Target, a tail protein from metagenomes: MLLDSSLILLDGSIDLAPATDTPPISTTRDAATGAAVLDLRTTGWKGLAAVLVMADAASNAGDTLTAFLEASDTEDMTGTVTGITELGKFGIADATKGIILGSEVPAIVVLRFATYKRYLRLNATVSADDSFYTVYCYVTPHPFYVVS

Starting design, a 93-residue minibinder: GEKERRRRFERLFYPKKAIALIEMQRKVLNTNMTYEEYRKLALEKFDAIMEELKGFGISEKERQFYLSEFMYNAEYVFEFSKKYKKIRDEEDN

Here is the predicted structure of the unmutated complex.
């Protein structure tokens, strides 16, 4: 259930909305968004990926979800804490800007990453309230497409 | 054609696979699940996905490909999750 979600960046419990989509700043899951800073516990993991799952069709084909994976050496990921680094962008329509269109979901995006930083977060925003419905993001070893 | 049918199937299959793998990952992190219990759970989740998507006419050969891919991913998930759980539990001790 949602109470124990150690490797979950976004748990899908609350639909994303522009007014409340601020990135999480601590490992305590934000009840208003379902997002949390993820503690990798150590550095040097090999073969990890962040998996963004857009489980539902979107309300409108032209709505956008924009998403980045960010990392930090510190658990407190406030905007004034130095060392927040972008590890990569999720994207289908525009992978270089991290943009996914409502016409492109349901879908998954797998972002392989490597980092020496211990803490991760998803920085996700949507263009409209209740646009993408259920969106999850979690960290797992990357073999999703190795056996293609 | 076959490409279009497969593309439509995969558009539904891969999100369901991802959700199943996250559920299995959570169980490994939160319980003392054995590998045998985990493997049984993985097979059950795969079978449920394929039953839900049976209308796409996936051949037995195609099914075995997706099963092999699913179980391969599930093995990596188990290994990673057990290592992570050990580190987490030792640190929080």
């Amino acid at each position: 259930m949602l109470l124990d979600s150690s490797l979950i960046l976004l748990d899908g419990s609350i639909d994303l909305a522009p007014a409340t989509d601020t990135p999480p700043i601590s490992t305590t899951r934000d009840a208003a968004t379902g997002a949390a800073v993820l503690d990798l516990r150590t550095t040097g993991w090999k073969g990890l990926a962040a998996v963004l799952v857009m489980a539902d069709a979107a309300s409108n084909a032209g709505d956008t979800l924009t998403a980045f994976l960010e990392a930090s050496d510190t658990e407190d990921m406030t905007g004034t804490v130095t060392g927040i680094t972008e590890l990569g962008k999720f994207g289908i329509a525009d992978a270089t800007k991290g943009i996914i269109l409502g016409s492109e979901v349901p879908a998954i995006v797998v972002l392989r990453f490597a980092t020496y930083k211990r803490y991760l977060r998803l920085n996700a925003t949507v263009s409209a309230d209740d646009s993408f419905y259920t969106v999850y993001c979690y960290v797992t070893p990357h073999p999703f497409y190795v056996v293609s | 054609g076959e490409k279009e049918r497969r593309r439509r199937f995969e558009r539904l299959f891969y999100p369901k696979k991802a959700i199943a793998l996250i559920e299995m990952q959570r169980k490994v992190l939160n319980t003392n699940m054995t590998y045998e219990e985990y493997r049984k759970l993985a097979l059950e989740k795969f079978d449920a996905i394929m039953e839900e998507l049976k209308g796409f006419g996936i051949s037995e050969k195609e099914r075995q490909f997706y099963l092999s891919e699913f179980m391969y991913n599930a093995e990596y998930v188990f290994e990673f999750s057990k290592k992570y759980k050990k580190i987490r539990d030792e640190e929080d001790n």

The site spans strands and loops of the target. Binder helix 1 lies across the strands, near target Val53, Ala107, Ile108 and Tyr138. Binder helix 3 covers a hydrophobic patch formed by target Leu7, Trp45, Leu48 and Pro141, and ends beside the charged target residues Asp39, Arg41 and Arg118. Below, target residues are always marked as such, and all others belong to the binder.

The structures and binding outcomes described here are all computed, with no affinity measurements behind them.

## Variant 1: positions 65 and 88

In helix 3, Phe65 rests against target Val147, while Arg88 hydrogen-bonds to target Ser6 and lies against target Arg41. What does Phe65→Thr + Arg88→Trp do to the starting design?

Computed binding goes down sharply, and the variant cannot be placed on the target with confidence. Losing a hydrophobic contact could be responsible, as could replacing a flexible hydrogen-bond donor with a bulky ring. Neither change is kept.

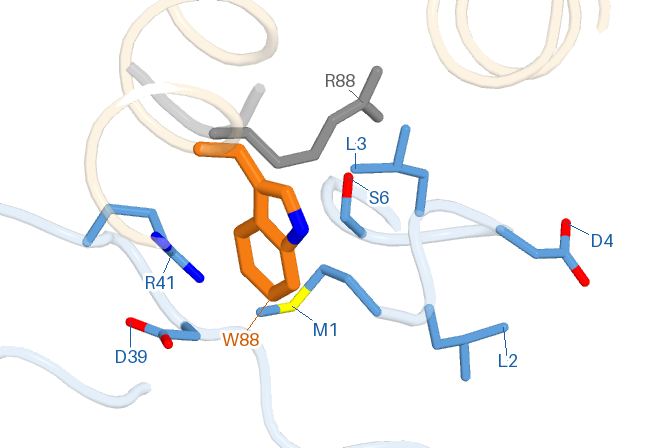
Arg88→Trp near target Ser6, Asp39 and Arg41, with the old side chain in gray, the new one in orange and target residues in blue. The close-ups each come from a single predicted structure, whose polar contacts are dashed; the description keeps to bonds found in a majority of the models.

## Variant 2: positions 72 and 88

Tyr72, also in helix 3, has no consistent contact with the target. How does Tyr72→Met + Arg88→Trp fare, again replacing the arginine beside target Ser6 and Arg41?

This too is a much poorer predicted binder than the starting design, which stays in place. No reliable binding arrangement emerges. Tryptophan at 88 is the common factor and so the likelier cause, although it is never tested alone.

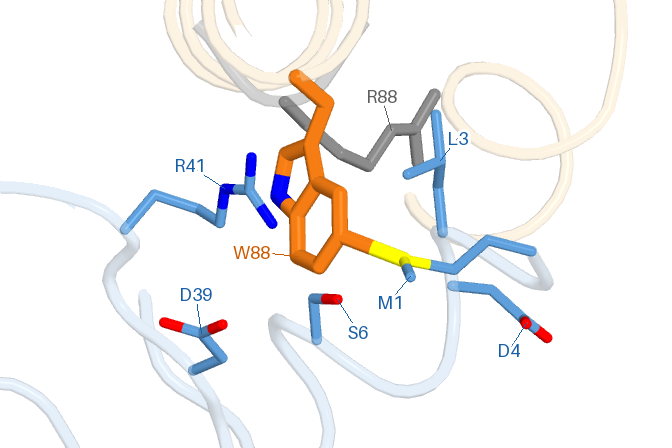
Arg88→Trp with target Asp4, Ser6, Asp39 and Arg41.

## Variant 3: position 21

Leu21 in helix 1 sits against target Phe144. What follows from Leu21→Phe?

Predicted binding is improved, and this becomes the best design so far. The new ring only grazes target Tyr138, but contacts appear elsewhere: Lys17 with target Phe144, Ile22 with target Tyr136, and Ile87 with target Arg41. The benefit may therefore be indirect, with the larger side chain adjusting how the helices sit.

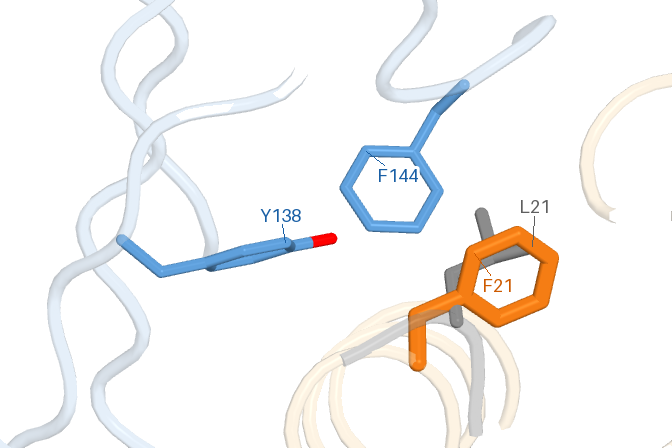
Leu21→Phe with target Tyr138 and Phe144.

## Variant 4: positions 26 and 84

Arg26 in helix 1 touches target Ile8. Tyr84 in helix 3 nestles among target Leu7, Leu40, Arg41 and Trp45 and hydrogen-bonds to the backbone of target Asp39. What is the effect of Arg26→Gln + Tyr84→Arg?

The variant scores far below the best design so far and is set aside. Its modelled placement is too uncertain to yield contacts. An arginine at 84 would plausibly fit the largely hydrophobic pocket badly and repel target Arg41, though the change at 26 may also contribute.

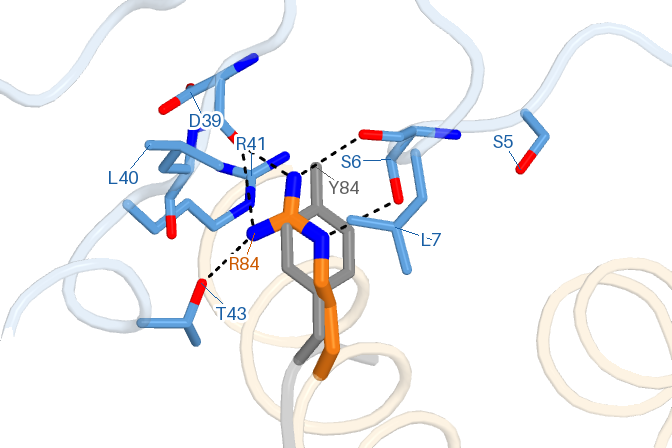
Tyr84→Arg with target Leu7, Asp39, Leu40 and Arg41.

## Variant 5: positions 22 and 68

Ile22 in helix 1 meets target Ile8, Tyr136 and Tyr138, whereas Ser68 in helix 3 has no regular target partner. How does Ile22→Met + Ser68→Asn compare?

It is a better predicted binder, and both changes are carried forward with Phe21. Met22 keeps the isoleucine's partners and also reaches target Asp11, while Asn68 makes no lasting contact. Elsewhere Tyr76 picks up target Pro141, and Ile87 loses target Arg41. The longer, flexible methionine is the likelier source of the gain, but the two changes are not separated.

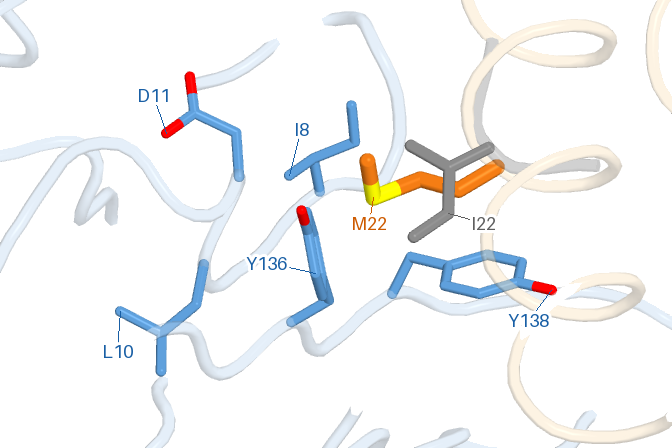
Ile22→Met with target Ile8, Asp11, Tyr136 and Tyr138.

## Variant 6: positions 19 and 22

Ile19 lies against target Val53 and Tyr136, one helical turn from Met22 and its contacts with target Ile8, Asp11, Tyr136 and Tyr138. What happens with Ile19→Pro + Met22→Lys?

Predicted binding is greatly reduced, so Ile19 and Met22 stay. Pro19 loses target Val53 and hardly reaches target Tyr136. Lys22 keeps the methionine's partners except target Asp11, and Arg11 loses a hydrogen bond to the backbone of target Pro106. Proline probably distorts helix 1, and lysine brings a charge among hydrophobic and aromatic groups. Either could be costly.

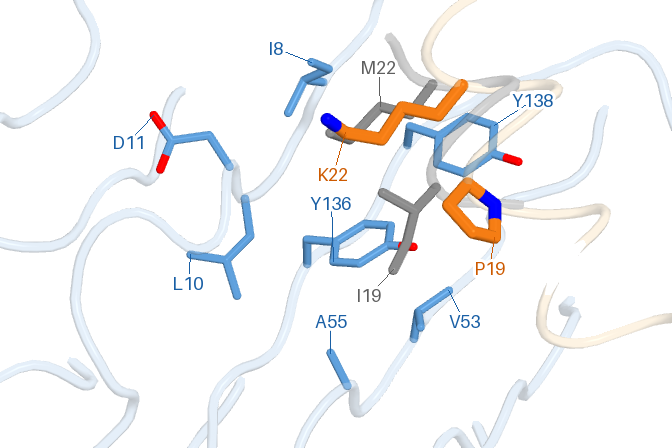
Ile19→Pro + Met22→Lys with target Ile8, Asp11, Val53, Tyr136 and Tyr138.

## Variant 7: position 84

Tyr84 has its ring among target Leu7, Leu40, Arg41 and Trp45, and hydrogen-bonds to the backbone of target Asp39. What does Tyr84→Phe do?

Computed binding goes down, and tyrosine is retained. Phenylalanine keeps the same ring contacts but lacks the hydrogen bond. Since the two side chains differ only by a hydroxyl, that bond appears to add something that packing alone does not supply.

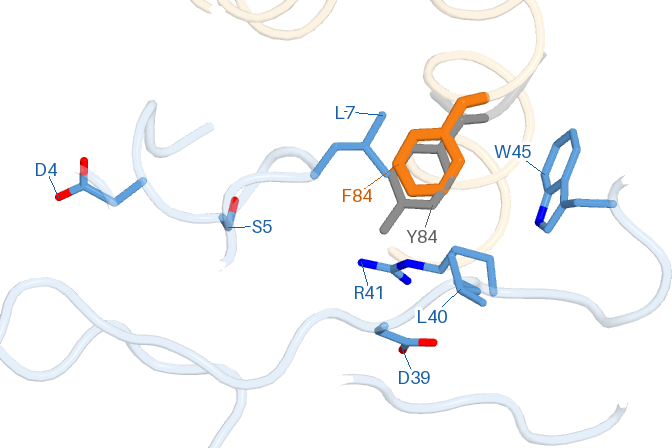
Tyr84→Phe with target Leu7, Asp39, Leu40, Arg41 and Trp45.

## Variant 8: positions 76 and 84

Tyr76 in helix 3 leans on target Pro141, and Tyr84 occupies the pocket by target Leu7, Asp39 and Trp45. Where does Tyr76→Met + Tyr84→Gln land?

It scores below the best design so far and is dropped. Met76 touches target Pro141 and Pro143, but Gln84 only brushes target Leu3 and Trp45. Farther along the helix, Ile87 loses target Trp45, and Glu91 loses its salt bridge to target Arg118. These losses suggest that glutamine cannot hold this end of the helix as the ring does.

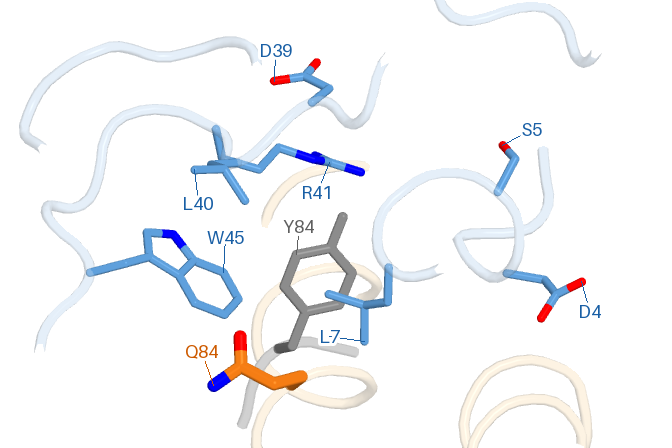
Tyr84→Gln with target Leu7, Asp39, Leu40, Arg41 and Trp45.

## Variant 9: positions 17 and 22

In helix 1, Lys17 lies along target Phe144, and Met22 touches target Ile8, Asp11, Tyr136 and Tyr138. What comes of Lys17→Arg + Met22→Arg?

The result is a far poorer predicted binder, and neither change is adopted. Arg22 hydrogen-bonds to the backbone of target Asp11 and keeps both target tyrosines, but loses target Ile8. Arg17 scarcely meets target Phe144, and Asn73 parts from target His142. Together with variant 6, this suggests that positive charge suits position 22 badly, though each case includes a second change.

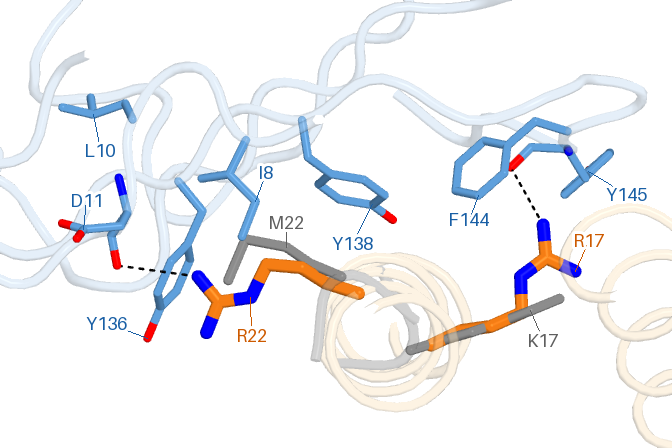
Lys17→Arg + Met22→Arg with target Ile8, Asp11, Tyr136, Tyr138 and Phe144.

## Variant 10: positions 10 and 73

Glu10 in helix 1 just reaches target Val147, and Asn73 in helix 3 touches and hydrogen-bonds to target His142. How does the design respond to Glu10→Leu + Asn73→Ala?

Predicted binding is essentially unchanged, so the best design so far stands. Leu10 has no stable contact, and Ala73 still touches target His142 without the hydrogen bond. That bond seems dispensable, unless new contacts, such as Tyr14 with target Ile108 and Ala18 with target Val53, offset its loss.

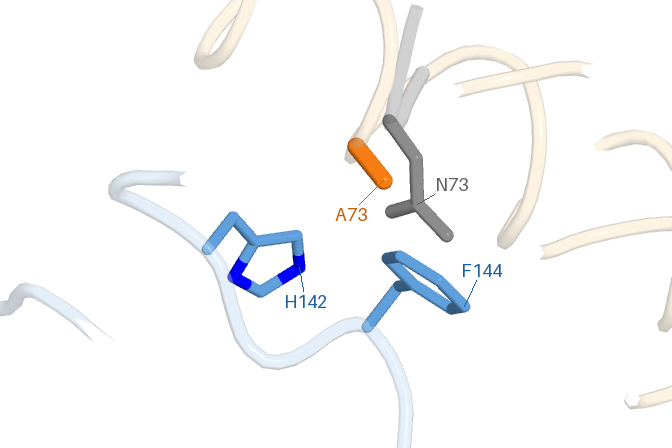
Asn73→Ala with target His142 and Phe144.

## Variant 11: position 80

Phe80 in helix 3 contacts target Leu7, Trp45, Leu48 and Pro141. What is the result of Phe80→Met?

Predicted binding is reduced, and Phe80 stays. Methionine retains only target Pro141, and nearby Tyr84 loses both target Leu40 and its bond to target Asp39. Being hydrophobic is apparently not enough here: a broad ring probably spans the patch in a way that a slender chain cannot.

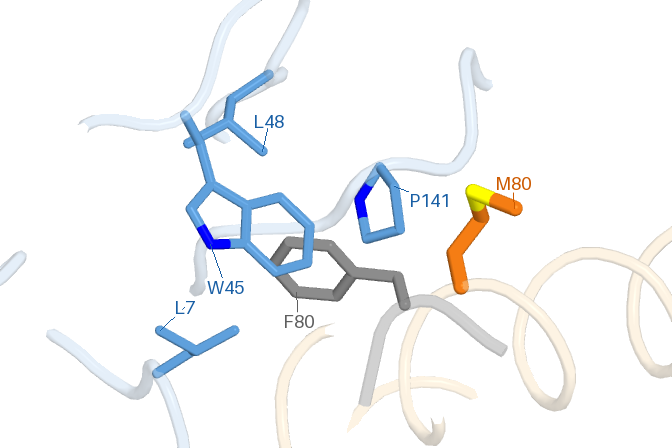
Phe80→Met with target Leu7, Trp45, Leu48 and Pro141.

## Variant 12: position 22

Met22 sits among target Ile8, Asp11, Tyr136 and Tyr138. What does Met22→Tyr bring?

The variant scores about level with the best design so far, which keeps its methionine. Tyrosine reaches the same target residues. The position evidently has room for a large uncharged side chain, which makes size alone a less likely explanation for the lysine and arginine variants.

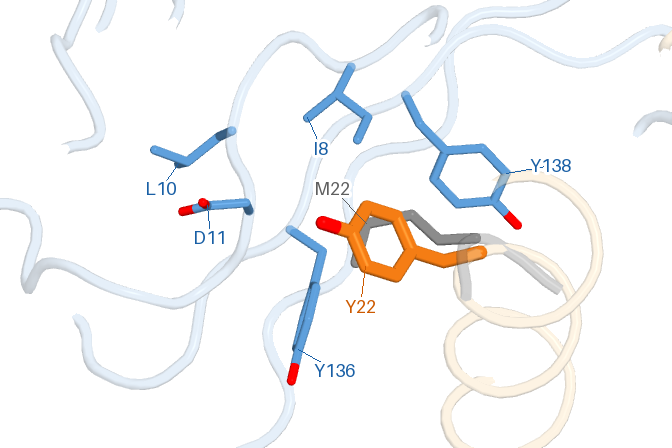
Met22→Tyr with target Ile8, Asp11, Tyr136 and Tyr138.

## Variant 13: positions 10 and 69

Glu10 has a glancing contact with target Val147, as does Glu69 in helix 3 with target Tyr145. What happens when Glu10→Asp + Glu69→Asp shortens both?

Computed binding stays about the same, and the changes are not kept. Asp10 still skims target Val147, while Asp69 has no persistent partner. Lys17 gains a hydrogen bond to target His142, and Pro15 loses target Ala107. Both changes preserve charge at the rim of the site, which probably explains the lack of effect.

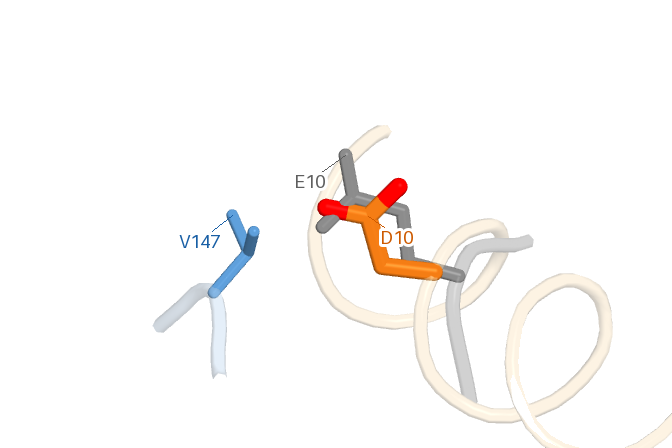
Glu10→Asp with target Val147.

## Variant 14: position 76

Tyr76 rests on target Pro141. What does Tyr76→Met do by itself?

It leaves predicted binding about unchanged, and Tyr76 remains. Methionine also covers target Pro141, so a ring seems unnecessary here. This points to Tyr84→Gln as the probable cause of the drop in variant 8.

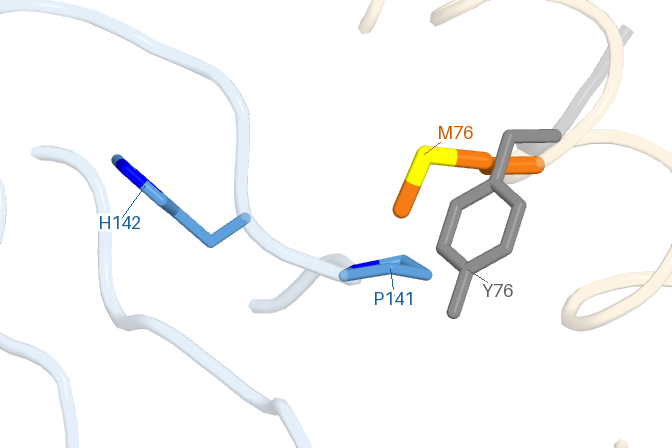
Tyr76→Met with target Pro141 and His142.

## Variant 15: position 80

Phe80 spans target Leu7, Trp45, Leu48 and Pro141. How does Phe80→Pro fare?

It is a poorer predicted binder and is not carried forward. Like methionine, proline touches only target Pro141. In addition, Asn73 loses target His142 and Tyr76 loses target Pro141. The missing ring is the likely shared cause, and proline, which has no backbone NH to donate, may also disturb helix 3.

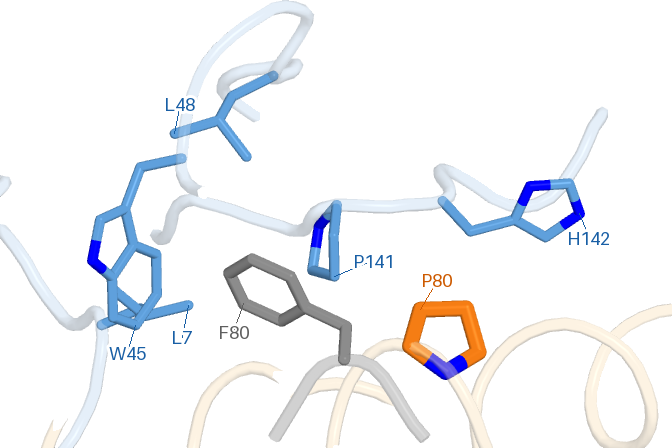
Phe80→Pro with target Leu7, Trp45, Leu48, Pro141 and His142.

## Variant 16: positions 15 and 73

Pro15 in helix 1 touches target Ala107 and Ile108, and Asn73 hydrogen-bonds to target His142. What is the effect of Pro15→Val + Asn73→His?

Computed binding goes up, and both changes are kept. Val15 adds target Ala55 and Pro106 to the proline's contacts. His73 hydrogen-bonds to the backbone of target Pro141 and lies against target His142 and Pro143, while Tyr72 and Tyr76 also gain target Pro143. Both helices appear to fit more closely, so neither change can take the credit alone.

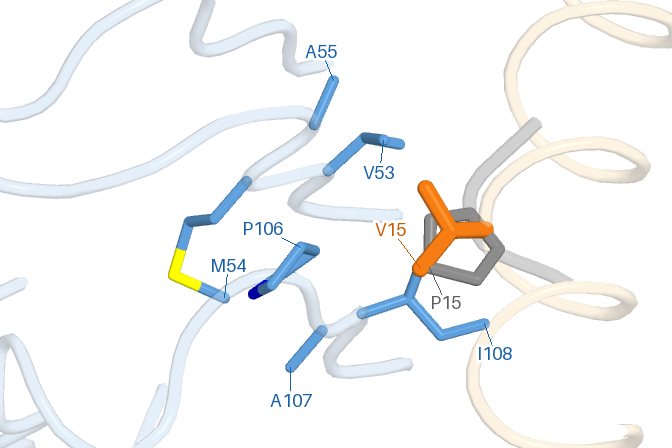
Pro15→Val with target Ala55, Pro106, Ala107 and Ile108.

## The best design overall

Variant 16 is the best overall and a far better predicted binder than the starting design. It carries Pro15→Val + Leu21→Phe + Ile22→Met + Ser68→Asn + Asn73→His, and its interface is modelled with confidence.

Final sequence: GEKERRRRFERLFYVKKAIAFMEMQRKVLNTNMTYEEYRKLALEKFDAIMEELKGFGISEKERQFYLNEFMYHAEYVFEFSKKYKKIRDEEDN

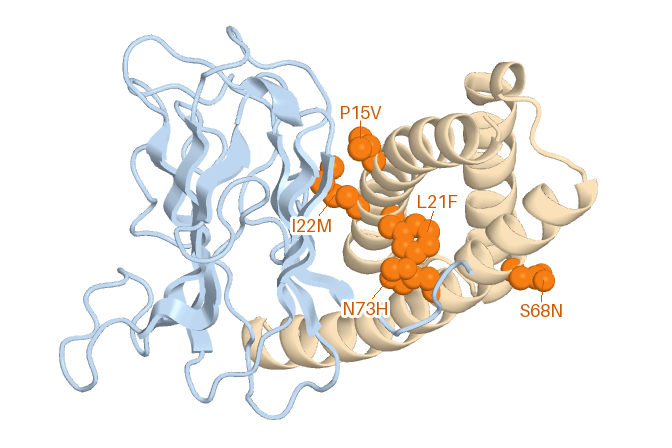
The whole final complex, with the target in pale blue, the binder in pale orange and the side chains that differ from the start as orange spheres.

## What this target wants

On helix 3, the predictions favor two aromatic anchors. Phe80 spans target Leu7, Trp45, Leu48 and Pro141, and Tyr84 fills the neighbouring pocket while bonding to the backbone of target Asp39. Beyond them, the final model keeps Arg88, along with salt bridges from Glu91 and Asp92 to target Arg41, although those two acids are never varied.

On helix 1, they favor phenylalanine at 21 and a large uncharged side chain at 22, where methionine and tyrosine do about equally well. Branched hydrophobic residues at 15 and 19 are also favored, as is histidine at 73 in helix 3, but that evidence comes from paired changes. Arg11 and Gln25 supply modelled hydrogen bonds to the target backbone, while positions 10, 69 and 76 tolerate the replacements tried.

The predictions argue against removing the ring at 80, or the ring or hydroxyl at 84. With less certainty, since each comes with another change, they also argue against proline at 19, positive charge at 22 or 84, and tryptophan at 88.